Shaping a nanobody against an archaeal Lrp/AsnC regulator

The starting design is a nanobody that lies across a helix and a strand of its target, an Lrp/AsnC family transcriptional regulator from a Candidatus Bathyarchaeota archaeon. All structures and binding outcomes here are computed predictions, not experimental measurements.

Target sequence: MALLKAYLLIVCEVGSERDIEEEIRKVENVTNVDVVYGEYDIIVTVEVNDIKQLDSVVTQIRRIKGVLRTMTLLCD

Starting nanobody, numbered sequentially rather than by an antibody scheme: QVQLVESGGGLVQAGGSLTLSCVASGRYFSYMSMGWFRQAPGKEREFVAAISASGSTTNYADSVKGRFTISRDDAKNTVYLQMNSLKPEETAVYYCAADFGGLVGTSEEFVDYWGQGTQVTVSS

Co-folded model of the target and the binder:
């Protein structure tokens, strides 16, 4: 069972949402990906055991071509 | 949730020193990479310095390297920016920044939380 749960809110280049969704699903410790309407384009659920794993997931997602902005919300 | 409160700003003469502090609320400080950005009048907000969640990695803008030092005290939920040899062009509002899980880099687009800012004025 994961010790940390986070949501990443992602803004991406117009038209790239499904390609970016596909790439995000390949990242270890990503447990859900939703393409959404609104100010953000994608919501990612991340479940990890420590901050180092969280850093790894966030870094990998930020490197995906077309990811323009991210915001991490750590669950209490 | 997470609130960042800066302090320590003020008026200082060129060549002087100033220490900024940023206190983070809650129990999540040890998970956060912390940093400082600044915005001079009429300019875009720019990166100044960052420190990783563990404290083992620091990064500085070239313009401040050697004069500014970022540090953290996890027992006090506080990040510090020691600013030495200040120059008039460093007059700006200084913002504390926090990022969960990633090192605060040079891009404000990846910052998760911002403080309200503290004014630093360096007189010639």
């Amino acid at each position: 069972m994961a010790l940390l749960k986070a949501y990443l809110l992602i803004v991406c280049e117009v038209g790239s949402e499904r390609d970016i969704e596909e790439e995000i699903r390949k990242v270890e410790n990503v447990t859900n990906v939703d393409v959404v309407y609104g100010e953000y384009d994608i919501i990612v659920t991340v479940e990890v055991n420590d901050i180092k794993q969280l850093d790894s997931v966030v870094t990998q997602i930020r490197r995906i071509k077309g990811v323009l902005r991210t915001m991490t919300l750590l669950c209490d | 949730q997470v609130q960042l409160v800066e302090s320590g700003g003020g008026l200082v003469q060129a060549g002087g020193s100033l220490t900024l502090s940023c206190v983070a609320s809650g129990r999540y400080f040890s998970y956060m990479s912390m940093g400082w950005f600044r915005q001079a009048p009429g300019k875009e907000r720019e990166f100044v310095a960052a420190i990783s969640a563990s404290g083992s990695t620091t990064n500085y803008a070239d313009s401040v390297k050697g004069r500014f030092t970022i540090s953290r005290d996890d027992a006090k939920n506080t990040v510090y920016l020691q600013m030495n040899s200040l120059k008039p062009e460093e007059t700006a509002v200084y913002y504390c920044a926090a990022d969960f899980g990633g090192l605060v880099g040079t891009s404000e687009e990846f910052v998760d939380y911002w403080g309200q800012g503290t004014q630093v004025t360096v007189s010639s």

In the binder's CDR1 loop, Arg27 forms a salt bridge with target Asp76, Tyr28 meets Leu74 and Asp76, and Tyr31 rests against Leu4, Ile51 and Leu74. In CDR3, Phe100, Phe110 and Asp112 lie along the target strand between Arg69 and Leu74. On the helix side, binder Asp99 pairs with target Arg62, Phe110 also meets Arg62, and Gly101 makes a backbone hydrogen bond with Asp55. Each trial edits the running best and is compared with it.

Trial 1. Is the variant with R27S, Y28W, F100Y and G101N going to bind the target worse?

Result: Yes, it is predicted to bind worse, and it cannot be placed reliably on the target. The edits remove the charge that paired with target Asp76, alter both rings beside Leu74 and add a side chain near Asp55. Any of these could be responsible.

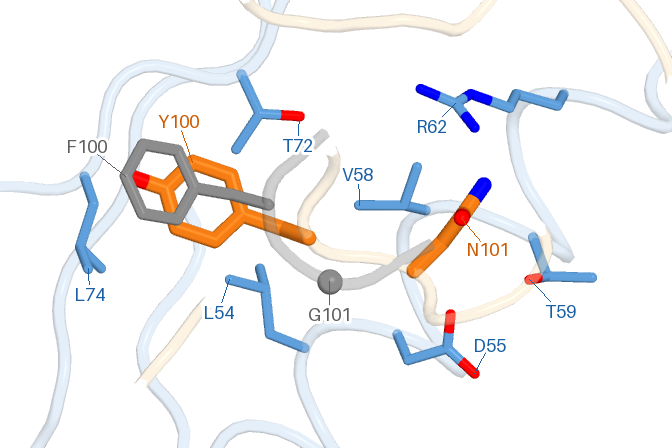
G101N and F100Y near target Asp55, Arg62, Thr72 and Leu74, with old side chains gray, new ones orange and target residues blue. Each close-up shows one of several predicted models, with close polar atoms joined by dashes; the discussion ignores those that don't recur across predictions.

Trial 2. Could V104L weaken the interaction with the target?

Result: Unlikely; predicted binding stays similar. Neither valine nor leucine at this CDR3 position makes lasting contact with the target, which probably explains why the extra carbon matters little. The starting design remains the running best.

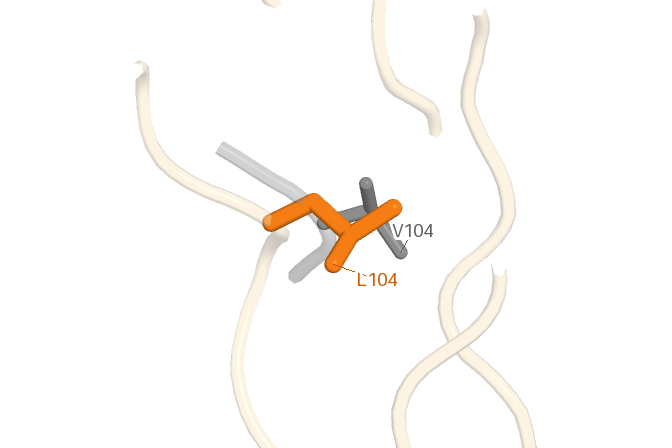
V104L, with no target residue close enough to draw.

Trial 3. Would Y31R, G101H, E109Y and F110I hurt the binder's grip on the target?

Result: Yes, the modelled grip weakens, and no dependable pose emerges. Binder Tyr31 lay on a hydrophobic patch that seems a poor home for arginine's charge. Phe110 lay against target Arg62, Arg69 and Thr70, where isoleucine would offer no flat ring. These are plausible causes, but the edits cannot be separated.

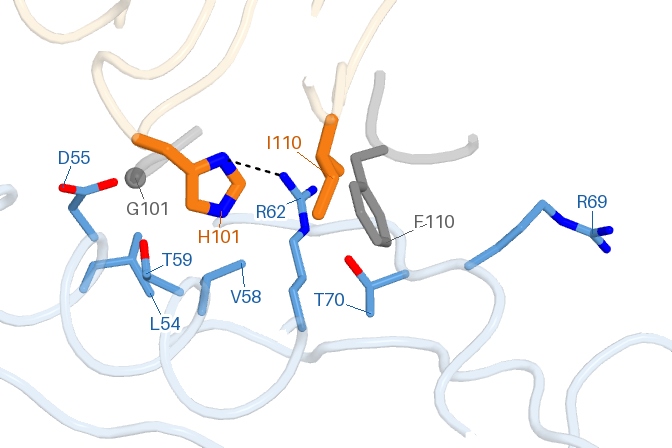
F110I and G101H near target Asp55, Arg62, Arg69 and Thr70.

Trial 4. Does A53R leave binding unchanged?

Result: No, predicted binding goes up. Alanine in CDR2 made no lasting contact, whereas arginine lies against target Ile51 and forms a salt bridge with Asp55. Its long carbon chain and charged tip appear to suit these hydrophobic and acidic neighbors. Binder Glu109 also gains a backbone hydrogen bond with target Thr70, and Phe100 and Phe110 reach Leu54 and Leu68, while CDR1 loses some packing. A53R is carried forward.

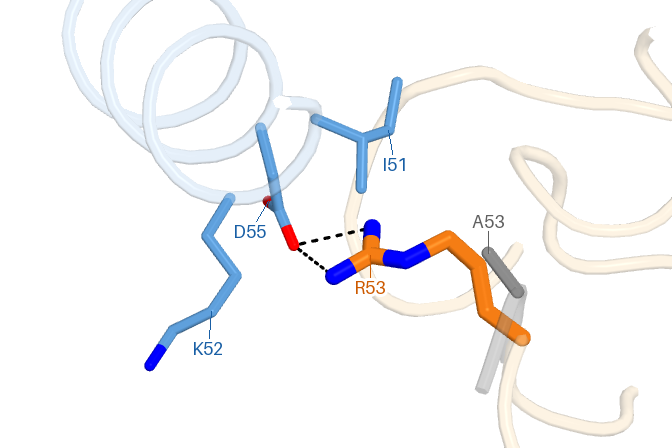
A53R beside target Ile51, Lys52 and Asp55.

Trial 5. Should I expect R53Y, D99T, G101L and Y113H to leave binding intact, or change it?

Result: Expect a change for the worse. Binder Tyr53 and Thr99 offer only hydrogen bonds where there were salt bridges to target Asp55 and Arg62, and His113 loses a glancing contact with the strand. Leu101 does nestle against Ile51, Leu54 and Asp55, but Phe100 loses Leu54 and Leu74. The added bulk may displace existing packing.

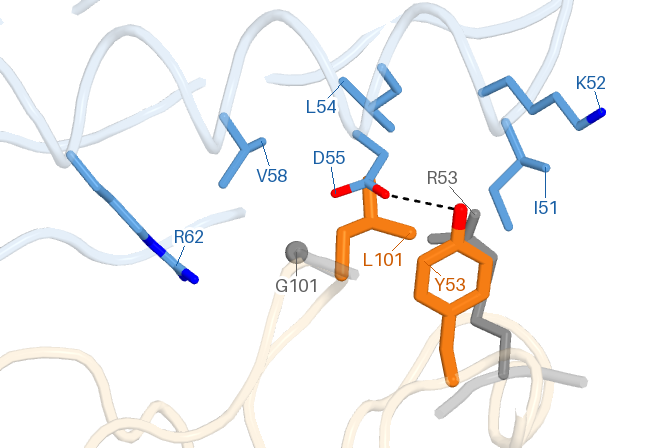
R53Y and G101L near target Ile51, Leu54, Asp55 and Val58.

Trial 6. Is the combination R27N, Y31F, F110Q and Y113M expected to be affinity-enhancing or affinity-reducing?

Result: It is expected to be strongly reducing, and its position on the target is uncertain. Binder Phe110 covered target Arg62 and Leu68 through Thr70, a surface that polar glutamine may cover poorly. The charge facing Asp76 and both tyrosine hydroxyls also go, so the blame is unresolved.

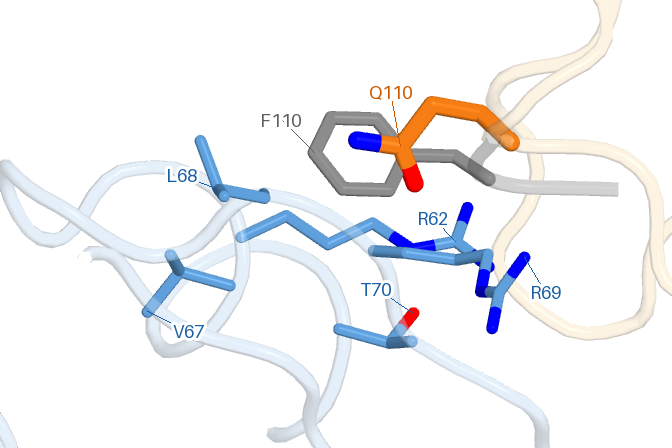
F110Q near target Arg62 and Val67 through Thr70.

Trial 7. Is the F100Y variant going to bind the target worse?

Result: Yes, the prediction is weaker binding. Tyrosine touches the same target residues as phenylalanine, Leu54, Thr72 and Leu74, while binder Phe110 loses Leu68. The added hydroxyl may shift the loop in this setting, but the contacts do not clearly explain the decline.

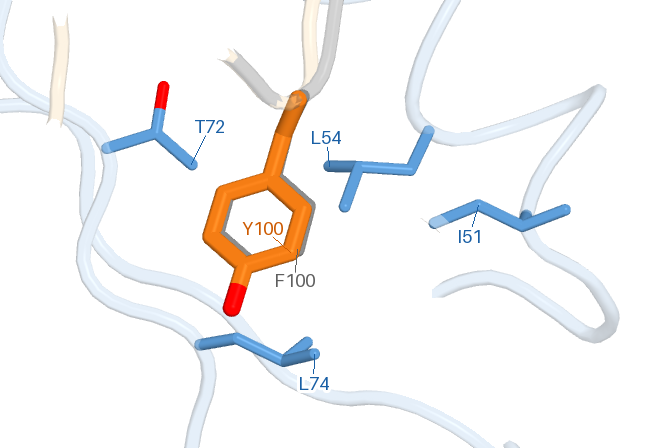
F100Y among target Ile51, Leu54, Thr72 and Leu74.

Trial 8. Could M32L, S56D, F100Y and E109G weaken the interaction?

Result: Unlikely; together they are predicted to strengthen it. Binder positions 32 and 56 stay off the target, and Tyr100 keeps the old ring's contacts. Gly109 gives up packing against target Arg69 but retains the backbone hydrogen bond to Thr70, and Phe110 gains Val67. Since F100Y alone did worse, its companions probably offset it or change its setting. All four edits are carried forward.

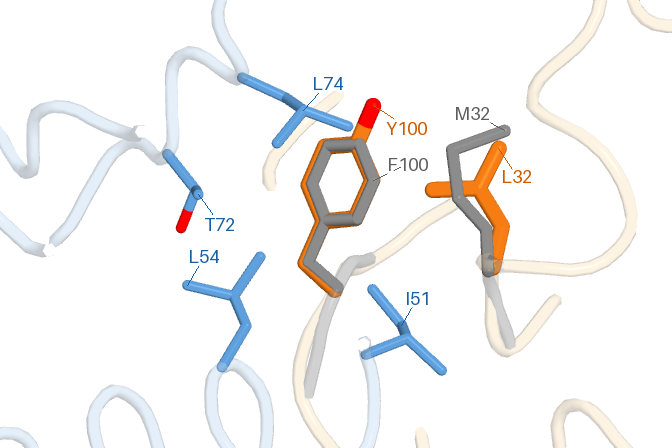
F100Y and M32L, shown with target Ile51, Leu54, Thr72 and Leu74.

Trial 9. Would Y28R, G101P, G109S and F110D hurt the binder's grip?

Result: Yes, the predicted grip is far weaker, with no trustworthy pose. Aspartate removes the ring that spanned target Arg62 and Val67 through Thr70, and Arg28 replaces a ring beside Leu74. Replacing both glycines, especially with proline, may also restrict the shapes CDR3 can take.

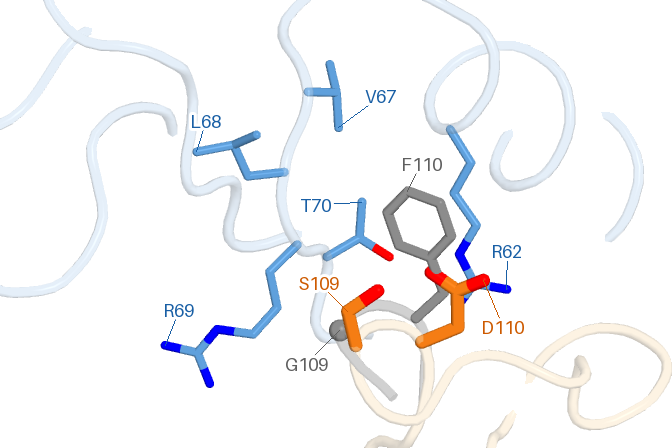
F110D and G109S near target Arg62 and Val67 through Thr70.

Trial 10. Do Y28T, L103D and G105D leave binding unchanged?

Result: No, computed binding goes up. Binder Leu103 had no lasting contact, but Asp103 forms a salt bridge with target Arg63, and the Gly102 backbone gains a hydrogen bond to Thr59. Asp105 stays off the target. Thr28 loses the hydrogen bond to Asp76 and only grazes Leu74, while Phe110 loses Val67 and Leu68. The new charge pair is a plausible source of the gain, though it is not tested alone. All three edits are carried forward.

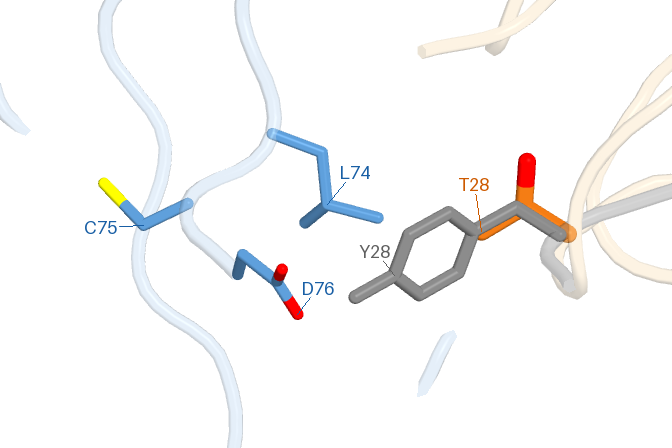
Y28T beside target Leu74, Cys75 and Asp76.

Trial 11. Should I expect R53K, G109S and F110Y to leave binding intact, or change it?

Result: Expect a large change for the worse, conservative as the edits look. Binder Lys53 keeps target Ile51 and Asp55, Ser109 keeps the Thr70 bond and touches Arg69, and Tyr110 loses Arg69 but adds a hydrogen bond to the Arg62 backbone. Elsewhere, Arg27 regains Asp76, but the links from Tyr100 to Leu54, Gly102 to Thr59 and Asp103 to Arg63 disappear. Small local changes may have pulled CDR3 away from the helix.

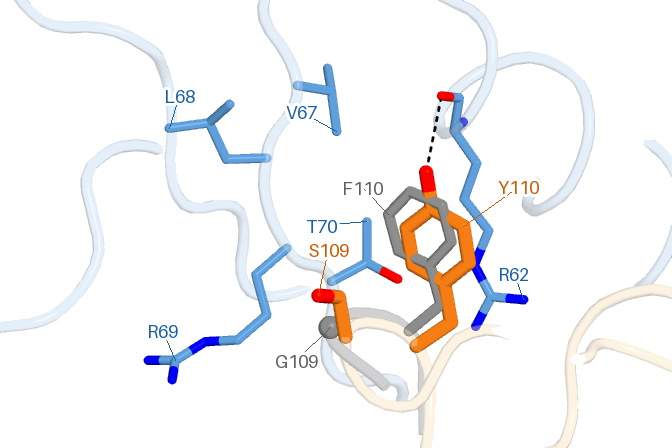
F110Y and G109S near target Arg62, Arg69 and Thr70.

Trial 12. Is the combination T28D, R53W, Y100R and F110I expected to enhance or reduce affinity?

Result: It is expected to reduce it sharply, and no convincing pose is found. Tryptophan cannot form the salt bridge to target Asp55, and both CDR3 rings at positions 100 and 110 are gone. Arginine at 100 would also bring charge between target Leu54 and Leu74, which is probably costly.

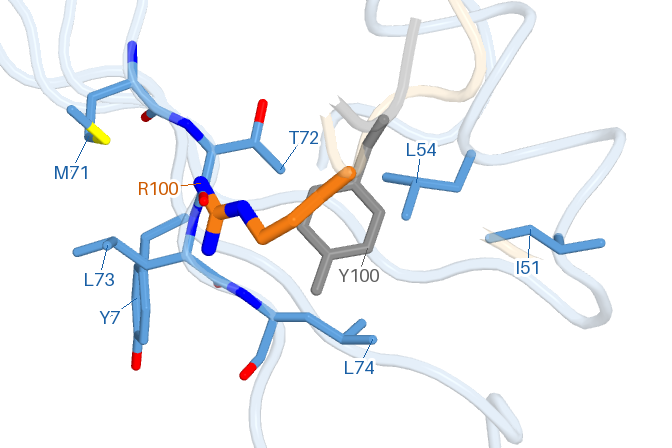
Y100R, laid onto the earlier design's pose, near target Leu54, Thr72 and Leu74.

Trial 13. Is the variant with Y31G, G102Y, D103E and D112E going to bind worse?

Result: Yes, far worse by prediction, with its placement left in doubt. Glycine removes the ring against target Ile51 and Leu74, and tyrosine adds bulk where the binder backbone bonded to Asp55 and Thr59. Binder Asp103 paired with Arg63, and Asp112 by now links Arg62 with Thr72. Glutamates keep those charges, but their extra length may not fit.

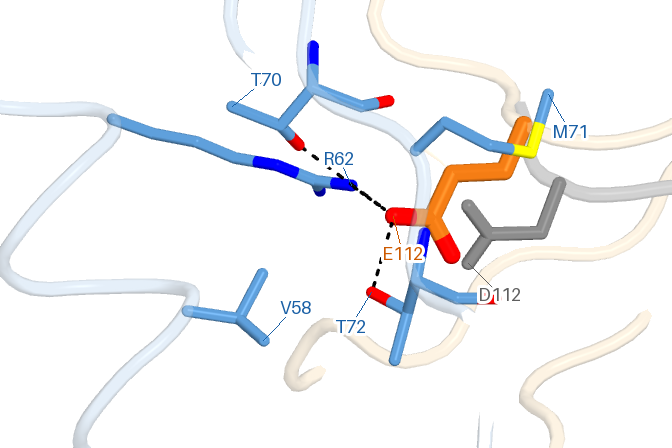
D112E near target Arg62, Thr70, Met71 and Thr72.

Trial 14. Could Y31H, R53L, D103E and G109I weaken the interaction?

Result: Yes, they are predicted to weaken it greatly, and the binder finds no reliable seat. Leucine could suit target Ile51 but offers Asp55 no charge, and histidine is smaller and more polar than the tyrosine beside Ile51 and Leu74. The changes facing Arg63 and Thr70 may contribute too.

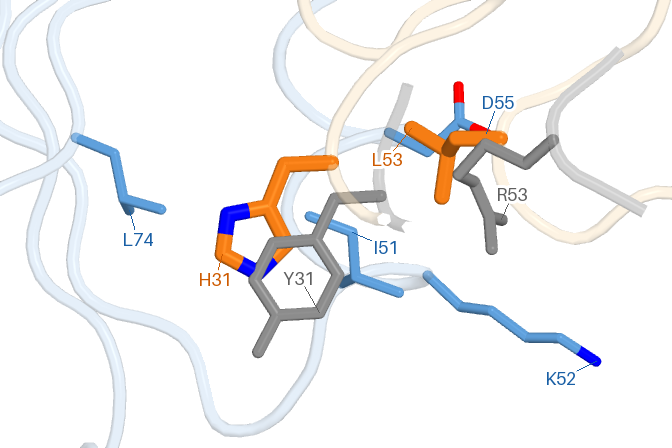
R53L and Y31H near target Ile51, Asp55 and Leu74.

Trial 15. Would S33A hurt the binder's grip?

Result: Yes, it would weaken predicted binding. Neither side chain at this CDR1 position holds the target, yet binder Asp103 loses its salt bridge to target Arg63 while Arg27 regains Asp76. The effect seems indirect: the serine hydroxyl may help support the binding loops.

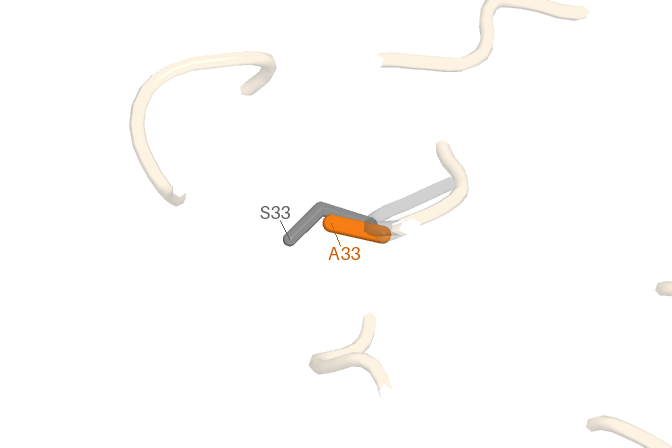
S33A, with no target residue near enough to show.

Trial 16. Do D99F, V104L, S107D and V111I leave binding unchanged?

Result: No, predicted binding goes up. Binder Phe99 gives up a salt bridge and only brushes target Arg62, Leu104 and Asp107 stay off the target, and Ile111 skims Thr70 and Met71 as valine did. The backbones of Tyr100 and Gly101 gain hydrogen bonds to Arg62 and Asp55, while Gly102 loses its bonds and Tyr100 leaves Leu54. CDR3 may settle more favorably, but no single edit can be credited. All four are carried forward.

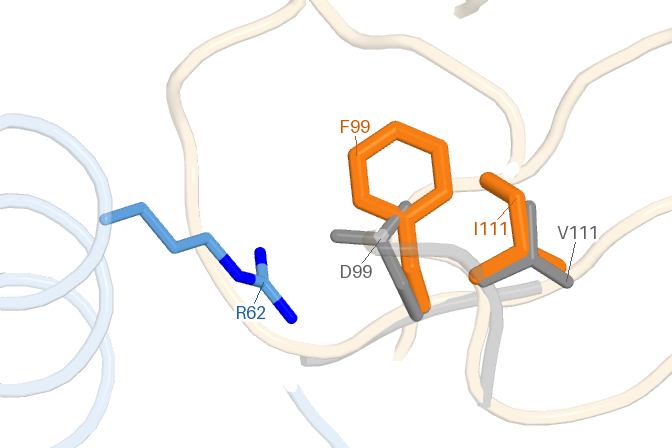
V111I and D99F beside target Arg62.

Trial 17. Should I expect R53Y, G101K, D103I and I111D to leave binding intact, or change it?

Result: Expect a much weaker interaction, with no credible pose. The edits remove the charges paired with target Asp55 and Arg63, put a long side chain where binder Gly101 approaches the helix, and add a charge near Thr70 and Met71. The lost salt bridges are a likely part of the cause.

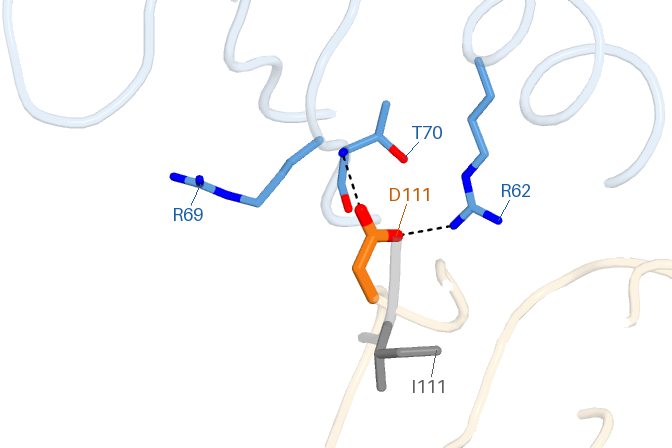
I111D near target Arg62, Arg69 and Thr70.

The overall best is the design from trial 16, predicted to bind far better than the start and with a confidently modelled interface. It carries Y28T, M32L, A53R, S56D, D99F, F100Y, L103D, V104L, G105D, S107D, E109G and V111I.

Final sequence: QVQLVESGGGLVQAGGSLTLSCVASGRTFSYLSMGWFRQAPGKEREFVAAISRSGDTTNYADSVKGRFTISRDDAKNTVYLQMNSLKPEETAVYYCAAFYGGDLDTDEGFIDYWGQGTQVTVSS

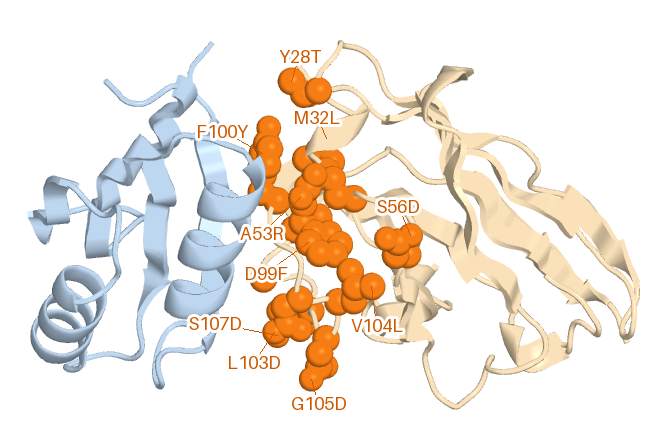
The whole final complex, with the target pale blue, the binder pale orange and side chains that differ from the start as orange spheres.

The predictions favor a binder that matches the charges along the target helix. Arginine at binder position 53 serves target Ile51 and Asp55, and is the only edit to improve the design alone. Aspartates at 103 and 112 pair with target Arg63 and Arg62, with Asp112 also holding Thr72. Aromatic rings supply the packing: Tyr31 against target Ile51 and Leu74, Tyr100 against Thr72 and Leu74, and Phe110 against Arg62, Arg69 and Thr70. Glycines at 101 and 109 bond through their backbones to Asp55 and Thr70. The early contacts with target Asp76 and the Asp99 salt bridge appear dispensable.

The predictions disfavor replacing binder Tyr31, Arg53, Gly101, Asp103, Gly109 or Phe110, although those replacements all came in groups, so their individual costs are uncertain. They also favor keeping Ser33 despite its lack of target contact, and caution against assuming that a similar side chain will serve equally well.